# Mutating a minibinder against ribosomal protein bL17

The target was the bacterial large ribosomal subunit protein bL17.

Target sequence: MRHQKTTRTLGRPKAQREALMRNLAESLILHEAIETTRAKAKELRTFVEPLITKAKGGTLTDRRNLIKALYTDKAIVKLMDDLGPRYKDRNGGYTRILKIGFRPNDGAEKVRIELV

Starting binder sequence: DEARYIRRKIRELGRRNPEAGRILEELLDEYEEGKFSGADAEAILRQIRGLLDMDDEEDIEIAAENLQRIMESLKEQ

Predicted structure:
Amino acid sequence: MRHQKTTRTLGRPKAQREALMRNLAESLILHEAIETTRAKAKELRTFVEPLITKAKGGTLTDRRNLIKALYTDKAIVKLMDDLGPRYKDRNGGYTRILKIGFRPNDGAEKVRIELV
Amino acid sequence: DEARYIRRKIRELGRRNPEAGRILEELLDEYEEGKFSGADAEAILRQIRGLLDMDDEEDIEIAAENLQRIMESLKEQ
């Protein structure tokens, strides 16, 4: 049986993935460390590190672009007022991923992703 | 009431996936206990509705735990 991957897979999994990434990014920004699966952490890194880089610019345009990517104003303030200045002398590499084990139910690898 | 609508949807999901339903019921209960308003309420409810559309129970569990932490952070304001 063959899936119609272009119409259904792209529309639904992409939207679900974007919502998940925004949720994880909010938590990582606000709490500076979260636990998730290895696959999700790697995807989250590619989503959140550009946001930190953008926050380093500190402009109103940067703020407006970050607002489009996230849900809460508290996360935007954290990015613009704390994380941007904190990493101003670093080019990328704002996160690290640490192995912490496996889930008992399905064996999915769990990791901790945190701000450096 | 948007929360009441969302609770009905959670119960419908719970008939197909009892564990996901339980997770989301607890999440909505926590939302209501927090008495959020304005932009915060809108942001939280949008995130809960996004979880209803997820196919993967693992994703729902992870996202729900993270949203709980977000709600705790918003209460500190």
């Amino acid at each position: 049986m063959r899936h119609q991957k272009t119409t259904r897979t792209l529309g639904r999994p992409k939207a679900q993935r974007e919502a998940l990434m925004r949720n994880l990014a909010e938590s990582l920004i606000l709490h500076e460390a979260i636990e998730t699966t290895r696959a999700k952490a790697k995807e989250l890194r590619t989503f959140v590190e550009p946001l930190i880089t953008k926050a380093k610019g500190g402009t109103l345009t940067d703020r407006r672009n970050l607002i489009k990517a996230l849900y809460t104003d508290k996360a935007i303030v954290k990015l613009m007022d704390d994380l941007g200045p904190r990493y101003k002398d670093r080019n990328g590499g704002y996160t690290r991923i640490l192995k912490i084990g496996f889930r008992p139910n399905d064996g999915a690898e769990k990791v901790r992703i945190e701000l450096v | 009431d948007e929360a009441r609508y969302i609770r009905r949807k959670i119960r419908e999901l719970g008939r197909r996936n009892p564990e996901a339903g339980r997770i989301l019921e607890e999440l909505l209960d926590e939302y209501e206990e927090g008495k959020f308003s304005g932009a915060d309420a809108e942001a939280i409810l949008r995130q809960i509705r996004g979880l209803l559309d997820m196919d993967d129970e693992e994703d729902i569990e992870i996202a729900a735990e993270n949203l709980q932490r977000i709600m705790e952070s918003l209460k500190e304001q």

All structures and binding outcomes described here were predicted by computation, and none was measured.

## Candidate 1: glutamine in place of Asn66, leucine in place of Ile70

With glutamine in place of Asn66 and leucine in place of Ile70, the binder was predicted to hold the target less strongly than the starting design did. Both mutations were conservative changes in its fourth helix, one lengthening an amide and the other moving a hydrophobic branch. Neither design could be placed reliably on the target, so contacts offered no explanation. The starting design remained the current lead.

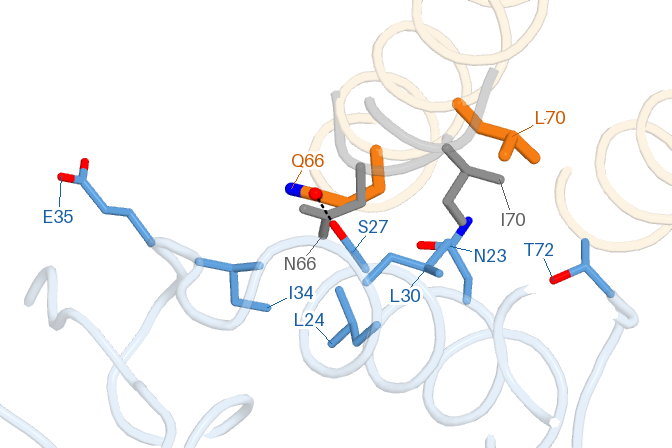
Glutamine in place of binder Asn66 and leucine in place of Ile70, with old side chains gray, new ones orange, and target residues including Asn23, Ser27 and Leu30 blue. In every panel, a dashed line is a polar contact in that particular model; a bond that most other predictions lack is treated as absent in the text.

## Candidate 2: glutamate in place of Asp59

Taking the current lead as the baseline, glutamate in place of Asp59 lowered predicted affinity. This mutation in the fourth helix kept the negative charge and added a methylene group. The binding arrangement was uncertain before and after, leaving the cause unknown, and aspartate was retained.

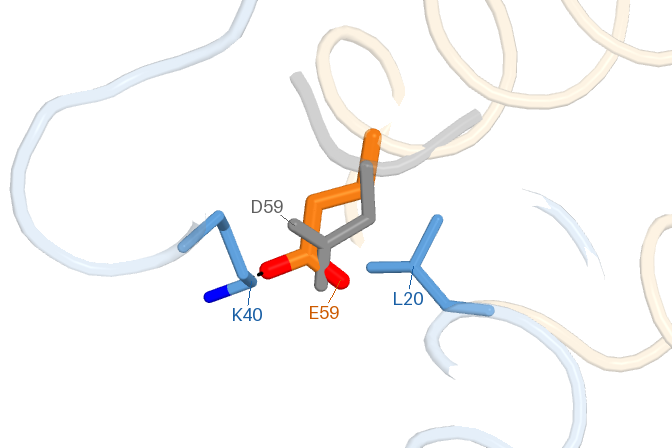
Glutamate in place of binder Asp59, shown with target Leu20 and Lys40.

## Candidate 3: arginine in place of Glu33

The effect of arginine in place of Glu33 on modelled binding was strongly positive. The binder now had a well-defined position on the target, yet Arg33, in its second helix, made no consistent contact there. Reversing the charge may have altered the binder's internal electrostatics or its overall attraction to the target, but direct contacts did not explain the gain. This candidate became the current lead.

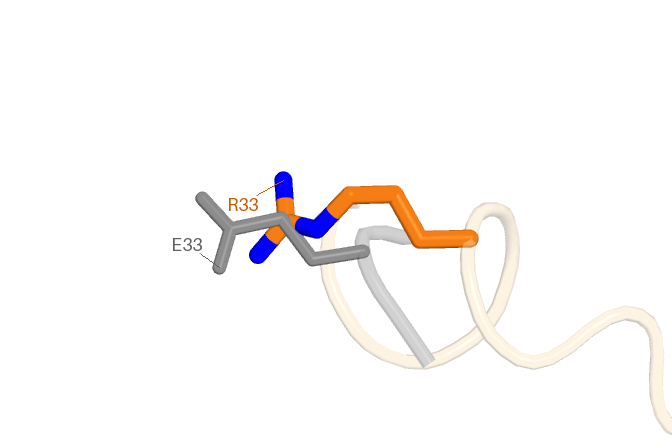
Arginine in place of binder Glu33, with no target residue near enough to be drawn.

## Candidate 4: isoleucine in place of Ala43, leucine in place of Arg69

Relative to the current lead, isoleucine in place of Ala43 together with leucine in place of Arg69 was predicted to strongly disfavor complex formation. Ala43, in the binder's third helix, had nestled against target Tyr71 and Thr72, while Arg69, in the fourth, had rested on target His31. The mutant no longer docked convincingly. Added bulk at one site or the loss of a long, charged side chain at the other could have been responsible, and both mutations were dropped.

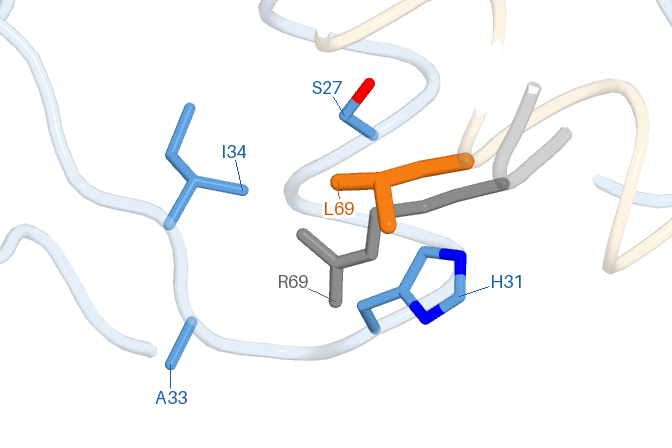
Leucine in place of binder Arg69, shown with target Ser27, His31, Ala33 and Ile34.

## Candidate 5: glutamate in place of Ser73

Glutamate in place of Ser73 probably made a much worse binder, according to the prediction. In the fourth helix, the serine had formed a hydrogen bond to target His31 and a backbone hydrogen bond to target Lys74. With glutamate, no dependable complex emerged. A longer, charged side chain may have fitted poorly where a small hydroxyl had served, and serine stayed.

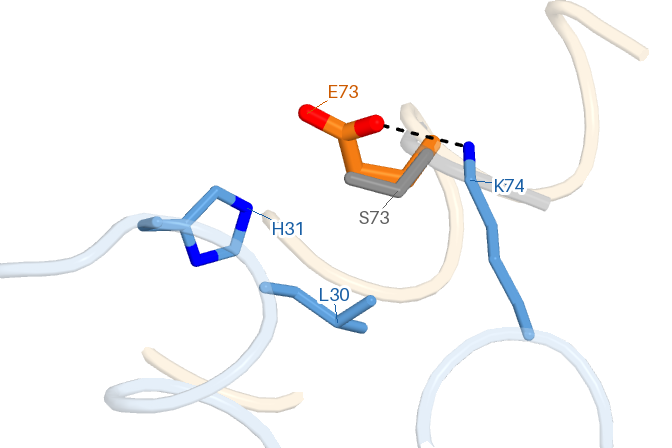
Glutamate in place of binder Ser73, shown with target Leu30, His31 and Lys74.

## Candidate 6: threonine in place of Asp55, phenylalanine in place of Glu58

The variant with threonine in place of Asp55 and phenylalanine in place of Glu58 seemed, as modelled, to bind less strongly than the current lead. The binder's loop residue Asp55 had only grazed target Gln16, and threonine found no lasting partner. Glu58, in the fourth helix, had formed a salt bridge with target Arg103, despite lying near the similarly charged target Asp106.

Phenylalanine instead lay against target Thr37, Arg103 and Lys110, and binder Asp53 gained contact with target Gln16. The new packing may not have repaid the lost salt bridge, although the two mutations could not be judged separately. Neither was kept.

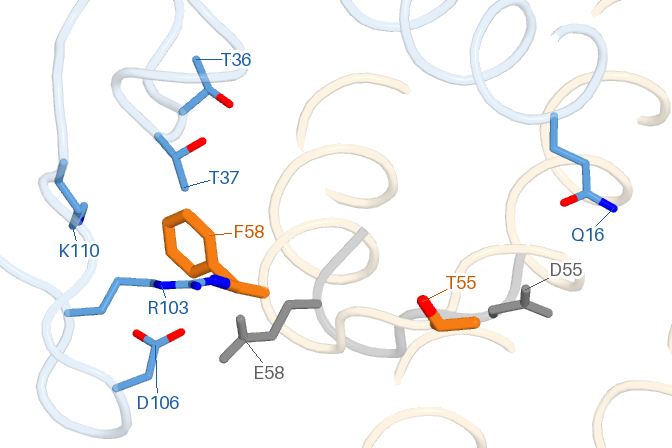
Phenylalanine in place of binder Glu58 and threonine in place of Asp55, shown with target residues including Gln16, Thr37, Arg103 and Lys110.

## Candidate 7: methionine in place of Ala63

Compared with the current lead, methionine in place of Ala63 raised predicted affinity. The alanine, in the fourth helix, had offered only a backbone hydrogen bond to target Asn23. Methionine preserved that bond and laid its side chain against target Ala19, Leu20 and Asn23, plausibly covering a largely nonpolar patch that alanine was too short to reach.

Binder Met54 shifted from target Leu20 to Gln16, and binder Asp59 also lost touch with Leu20. Binder Asp40 gained a hydrogen bond to the backbone of target Asp73, which brought two negative charges close together. Met63 joined Arg33 in the current lead.

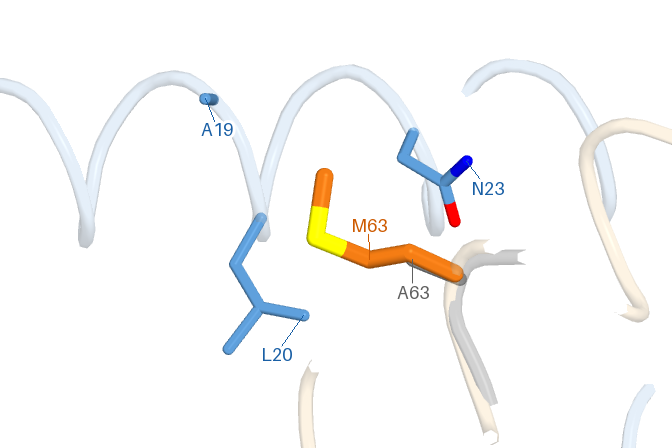
Methionine in place of binder Ala63, shown with target Ala19, Leu20 and Asn23.

## Candidate 8: leucine in place of Ala43

Leucine in place of Ala43 had a strongly negative effect on computed binding. Alanine had fitted against target Tyr71 and Thr72, whereas the leucine variant had no trustworthy placement. Here position 43 changed alone, and the result suggested that this target loop left little room beyond a methyl group. Crowding could also have contributed in candidate 4. Alanine was retained.

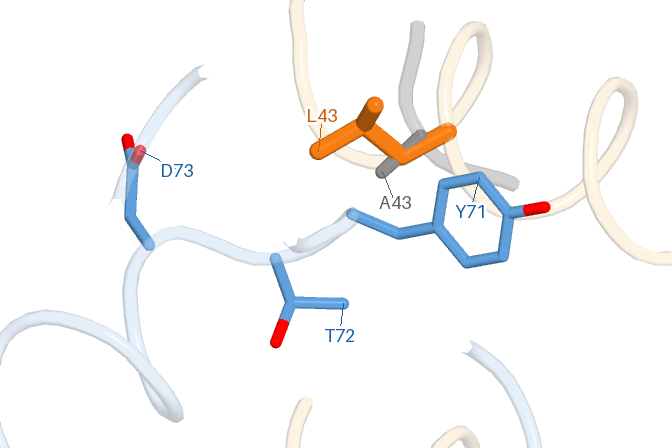
Leucine in place of binder Ala43, shown with target Tyr71, Thr72 and Asp73.

## Candidate 9: serine in place of Asp59

Against the current lead, serine in place of Asp59 appeared to make the modelled complex much less favorable. Aspartate had formed salt bridges with target Arg12 and Lys40, while serine merely brushed target Leu20 and Lys40. Binder Asp40 also lost its contacts with target Asp73. A neutral hydroxyl probably could not substitute for a carboxylate beside these basic residues. Since glutamate had also fared worse in the starting design, length may have mattered along with charge. Asp59 stayed.

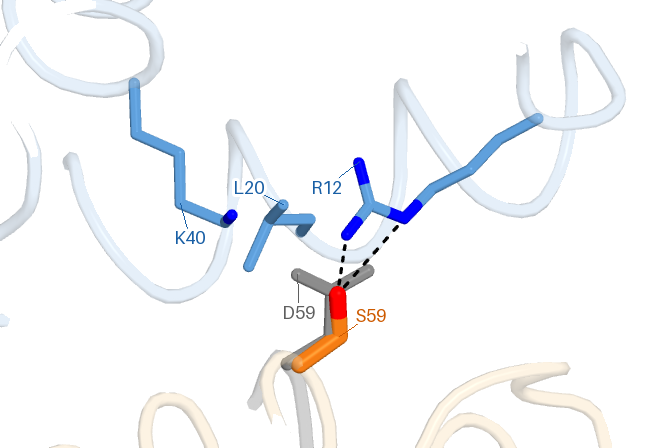
Serine in place of binder Asp59, shown with target Arg12, Leu20 and Lys40.

## Candidate 10: methionine in place of Arg46

The prediction marked methionine in place of Arg46 as probably a worse binder. Both side chains leaned on target Tyr71 from the third helix, but contacts changed elsewhere. Target Arg12 exchanged its salt bridge with binder Asp59 for bridges with binder Asp53 and Asp55, plus a backbone hydrogen bond with Asp53. Binder Asn66 and Ser73 lost their hydrogen bonds to target Ser27 and His31, respectively. These scattered losses may have outweighed the gains, and the mutation was discarded.

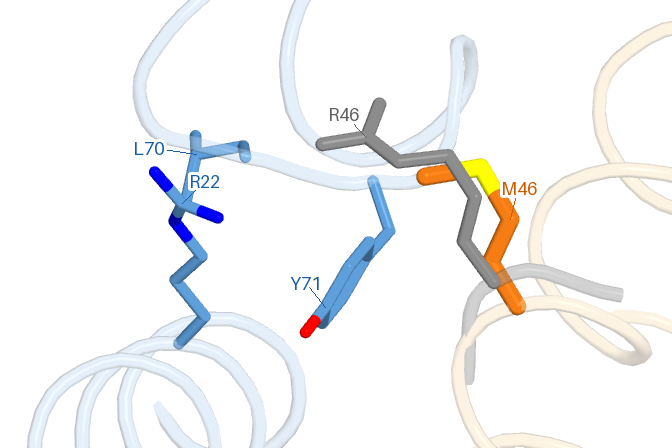
Methionine in place of binder Arg46, shown with target Arg22, Leu70 and Tyr71.

## Candidate 11: arginine in place of Met63

With arginine in place of Met63, the binder was expected to bind far less strongly than the current lead. Methionine had covered target Ala19, Leu20 and Asn23, and after the mutation the binder's position became uncertain. Arginine is also long and flexible, but its charged tip is costly to remove from water, which likely made it a poor match for this patch. Methionine was kept.

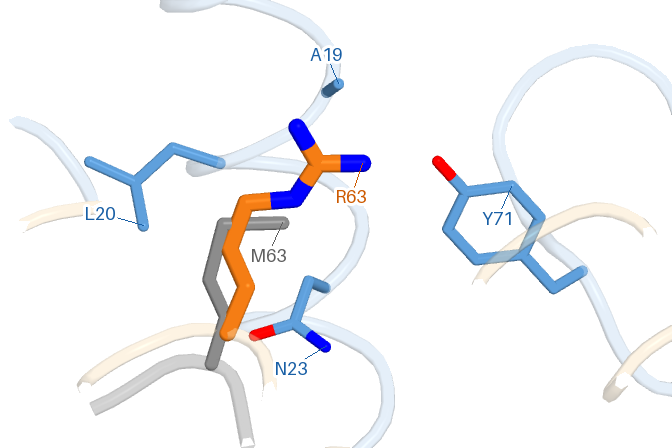
Arginine in place of binder Met63, shown with target Ala19, Leu20, Asn23 and Tyr71.

## Candidate 12: glutamine in place of Met63

With the current lead as the reference, glutamine in place of Met63 sharply lowered computed affinity. The fit against target Ala19, Leu20 and Asn23 again gave way to a poorly defined complex. Glutamine is uncharged and close to methionine in size, but polar. Together with the alanine and arginine results, this suggested that the site rewarded both reach and hydrophobicity. The current lead was unchanged.

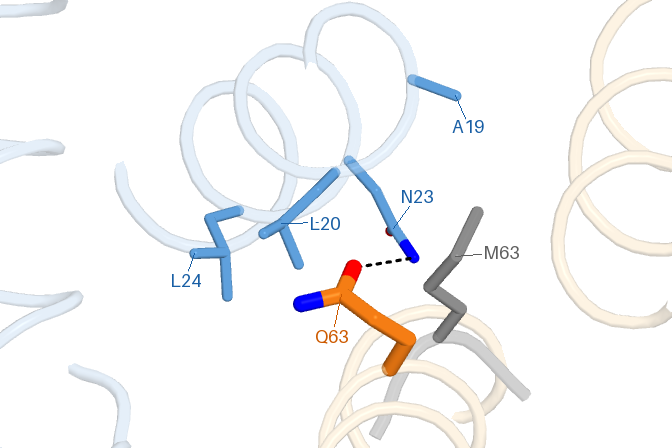
Glutamine in place of binder Met63, shown with target Ala19, Leu20, Asn23 and Leu24.

## Candidate 13: isoleucine in place of Gln47, arginine in place of Gln68

The joint effect of isoleucine in place of Gln47 and arginine in place of Gln68 on predicted binding was positive. Position 47, in the third helix, touched target Tyr71 before and after, while position 68, in the fourth, had no regular target partner in either form. Binder Asp59 regained contact with target Leu20, binder Ser73 moved a hydrogen bond from target His31 to Lys74, and binder Asp40 disengaged from target Asp73.

Isoleucine may have offered the tyrosine ring a better nonpolar surface, and arginine may have acted indirectly, but neither was tested alone. Both were carried into the current lead.

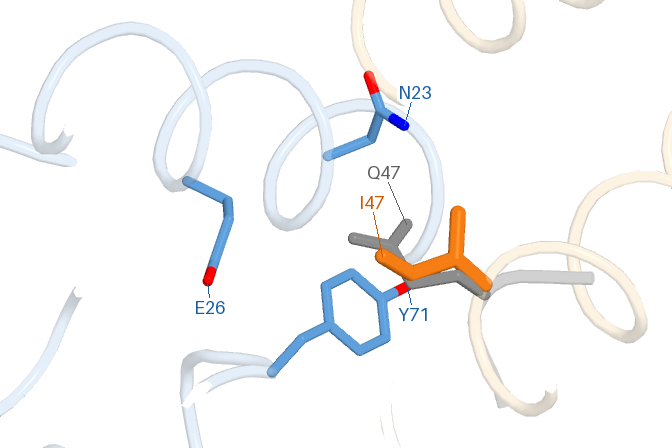
Isoleucine in place of binder Gln47, shown with target Asn23, Glu26 and Tyr71.

## Candidate 14: leucine in place of Glu58

Relative to the current lead, leucine in place of Glu58 was computed to disfavor complex formation by a wide margin. By now the glutamate formed salt bridges with both target Lys40 and Arg103. Leucine only rested against Arg103, and binder Asp59 lost contact with target Leu20. The bridges were apparently worth more than relief from the nearby negative charge of target Asp106, a reading consistent with candidate 6. Glutamate stayed.

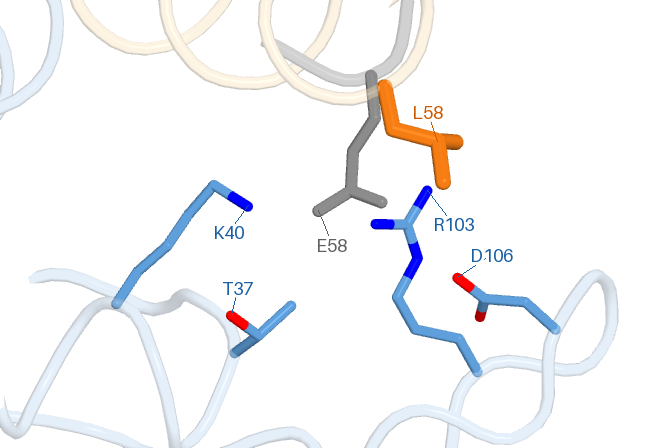
Leucine in place of binder Glu58, shown with target Thr37, Lys40, Arg103 and Asp106.

## Candidate 15: glutamate in place of Ser73

Introduced into the updated lead, glutamate in place of Ser73 was predicted to give a much worse binder. This time the complex was clear enough to inspect. Glutamate kept the backbone hydrogen bond to target Lys74 and replaced serine's other hydrogen bond to it with packing and a salt bridge. However, binder Arg69 lost its backbone hydrogen bond to target His31. The larger residue may have disturbed the neighboring fit at a cost that the new bridge could not cover. It was again dropped.

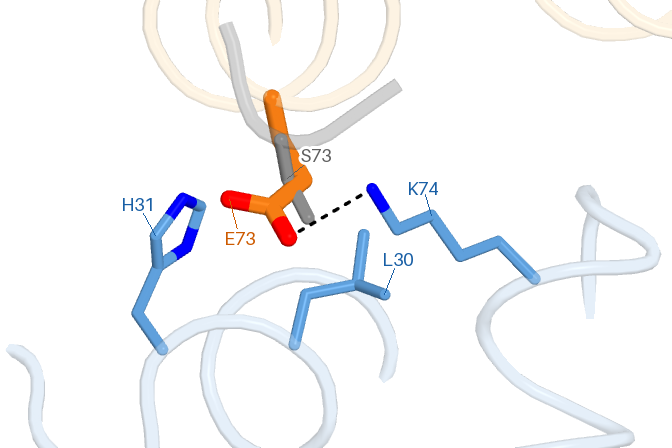
Glutamate in place of binder Ser73, alongside target Leu30, His31 and Lys74.

## Candidate 16: phenylalanine in place of Leu74

The variant with phenylalanine in place of Leu74 seemed in the prediction to bind far less strongly than the current lead. Both side chains met target Thr72 and Lys74 from the end of the fourth helix. Although binder Asp40 gained a salt bridge with target Lys74, binder Ser73 lost its hydrogen bonds to that lysine, and binder Ala43 parted from target Tyr71. The bulky ring may have wedged the surfaces apart. Leucine was retained.

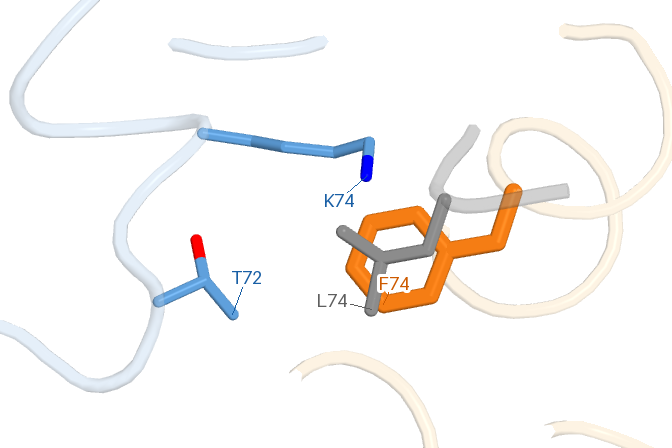
Phenylalanine in place of binder Leu74, shown with target Thr72 and Lys74.

## Candidate 17: valine in place of Ala43

Valine in place of Ala43 took modelled affinity far below that of the current lead. It kept alanine's contact with target Tyr71 but not the one with Thr72. Farther away, binder Asp59 lost contact with target Leu20, and binder Ser73 lost a hydrogen bond to target Lys74. Even this modest enlargement appeared too much, in keeping with the leucine and isoleucine candidates. Alanine stayed.

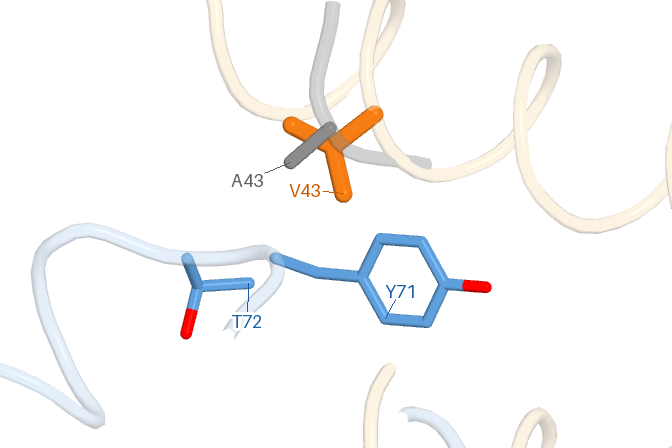
Valine in place of binder Ala43, shown with target Tyr71 and Thr72.

## Candidate 18: histidine in place of Met54

Histidine in place of Met54 had a large negative effect on predicted binding. At this loop position, histidine preserved methionine's contact with target Gln16 and added a hydrogen bond to its backbone. Meanwhile, binder Asp55 lost its own hydrogen bond to Gln16, and binder Asp59 came away from target Leu20. The rigid ring may have unsettled the loop, though these changes hardly explained the size of the drop. The mutation was not kept.

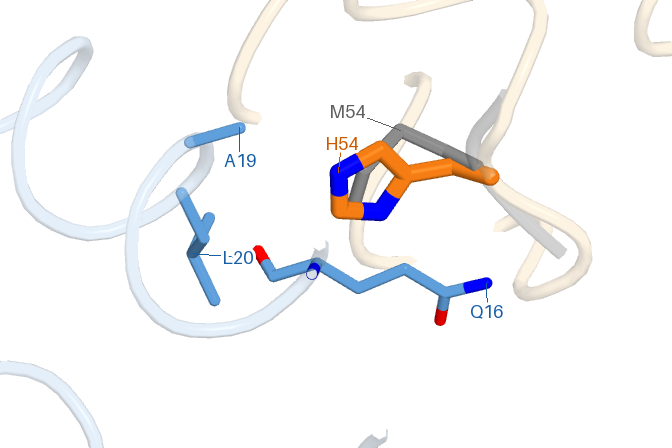
Histidine in place of binder Met54, shown with target Gln16, Ala19 and Leu20.

## The final design

Candidate 13 was the best overall, with far better predicted binding than the starting design and a confidently modelled interface. It carried arginine in place of Glu33, isoleucine in place of Gln47, methionine in place of Ala63 and arginine in place of Gln68.

Final binder sequence: DEARYIRRKIRELGRRNPEAGRILEELLDEYERGKFSGADAEAILRIIRGLLDMDDEEDIEIMAENLRRIMESLKEQ

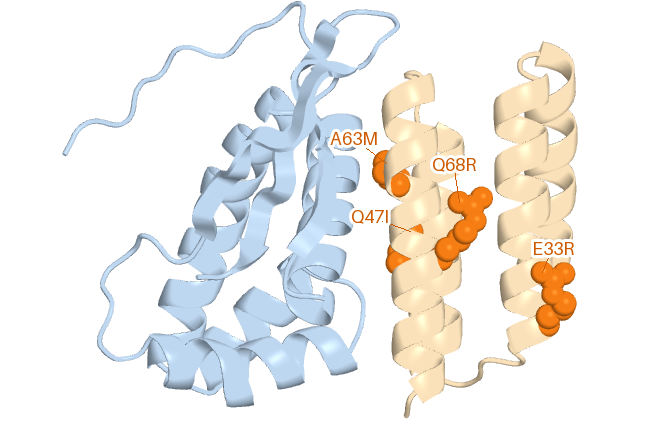
The whole final complex, with the target pale blue, the binder pale orange, and side chains that differ from the start shown as orange spheres.

## What the predictions favored against bL17

The binder's fourth helix carried most of the interface. Near its start, the predictions favored acidic side chains, with Glu58 and Asp59 facing target Arg12, Lys40 and Arg103. At position 63 they favored a long, hydrophobic methionine over target Ala19 and Leu20. Farther along, binder Asn66 hydrogen-bonded to target Asn23 and Ser27, binder Arg69 engaged target His31 and Ala33, and binder Ile70 met target Glu26 and Leu30, though none of these was mutated alone. Beside target Lys74, a small, polar Ser73 and an aliphatic Leu74 were preferred.

The third helix met target Tyr71 through Ala43, Arg46 and Ile47, with alanine's small size apparently critical, and the following loop presented Met54 and Asp55 to target Gln16. Binder Arg33 brought a large predicted gain without steady contact, so positions outside the interface also deserved attention.

The predictions argued against removing the charge at binder position 58 or 59, making position 63 polar, enlarging position 43, 73 or 74, and putting methionine at 46 or histidine at 54. New contacts alone were a poor guide, since several candidates gained a salt bridge or hydrogen bond, lost contacts elsewhere, and were predicted to bind less well.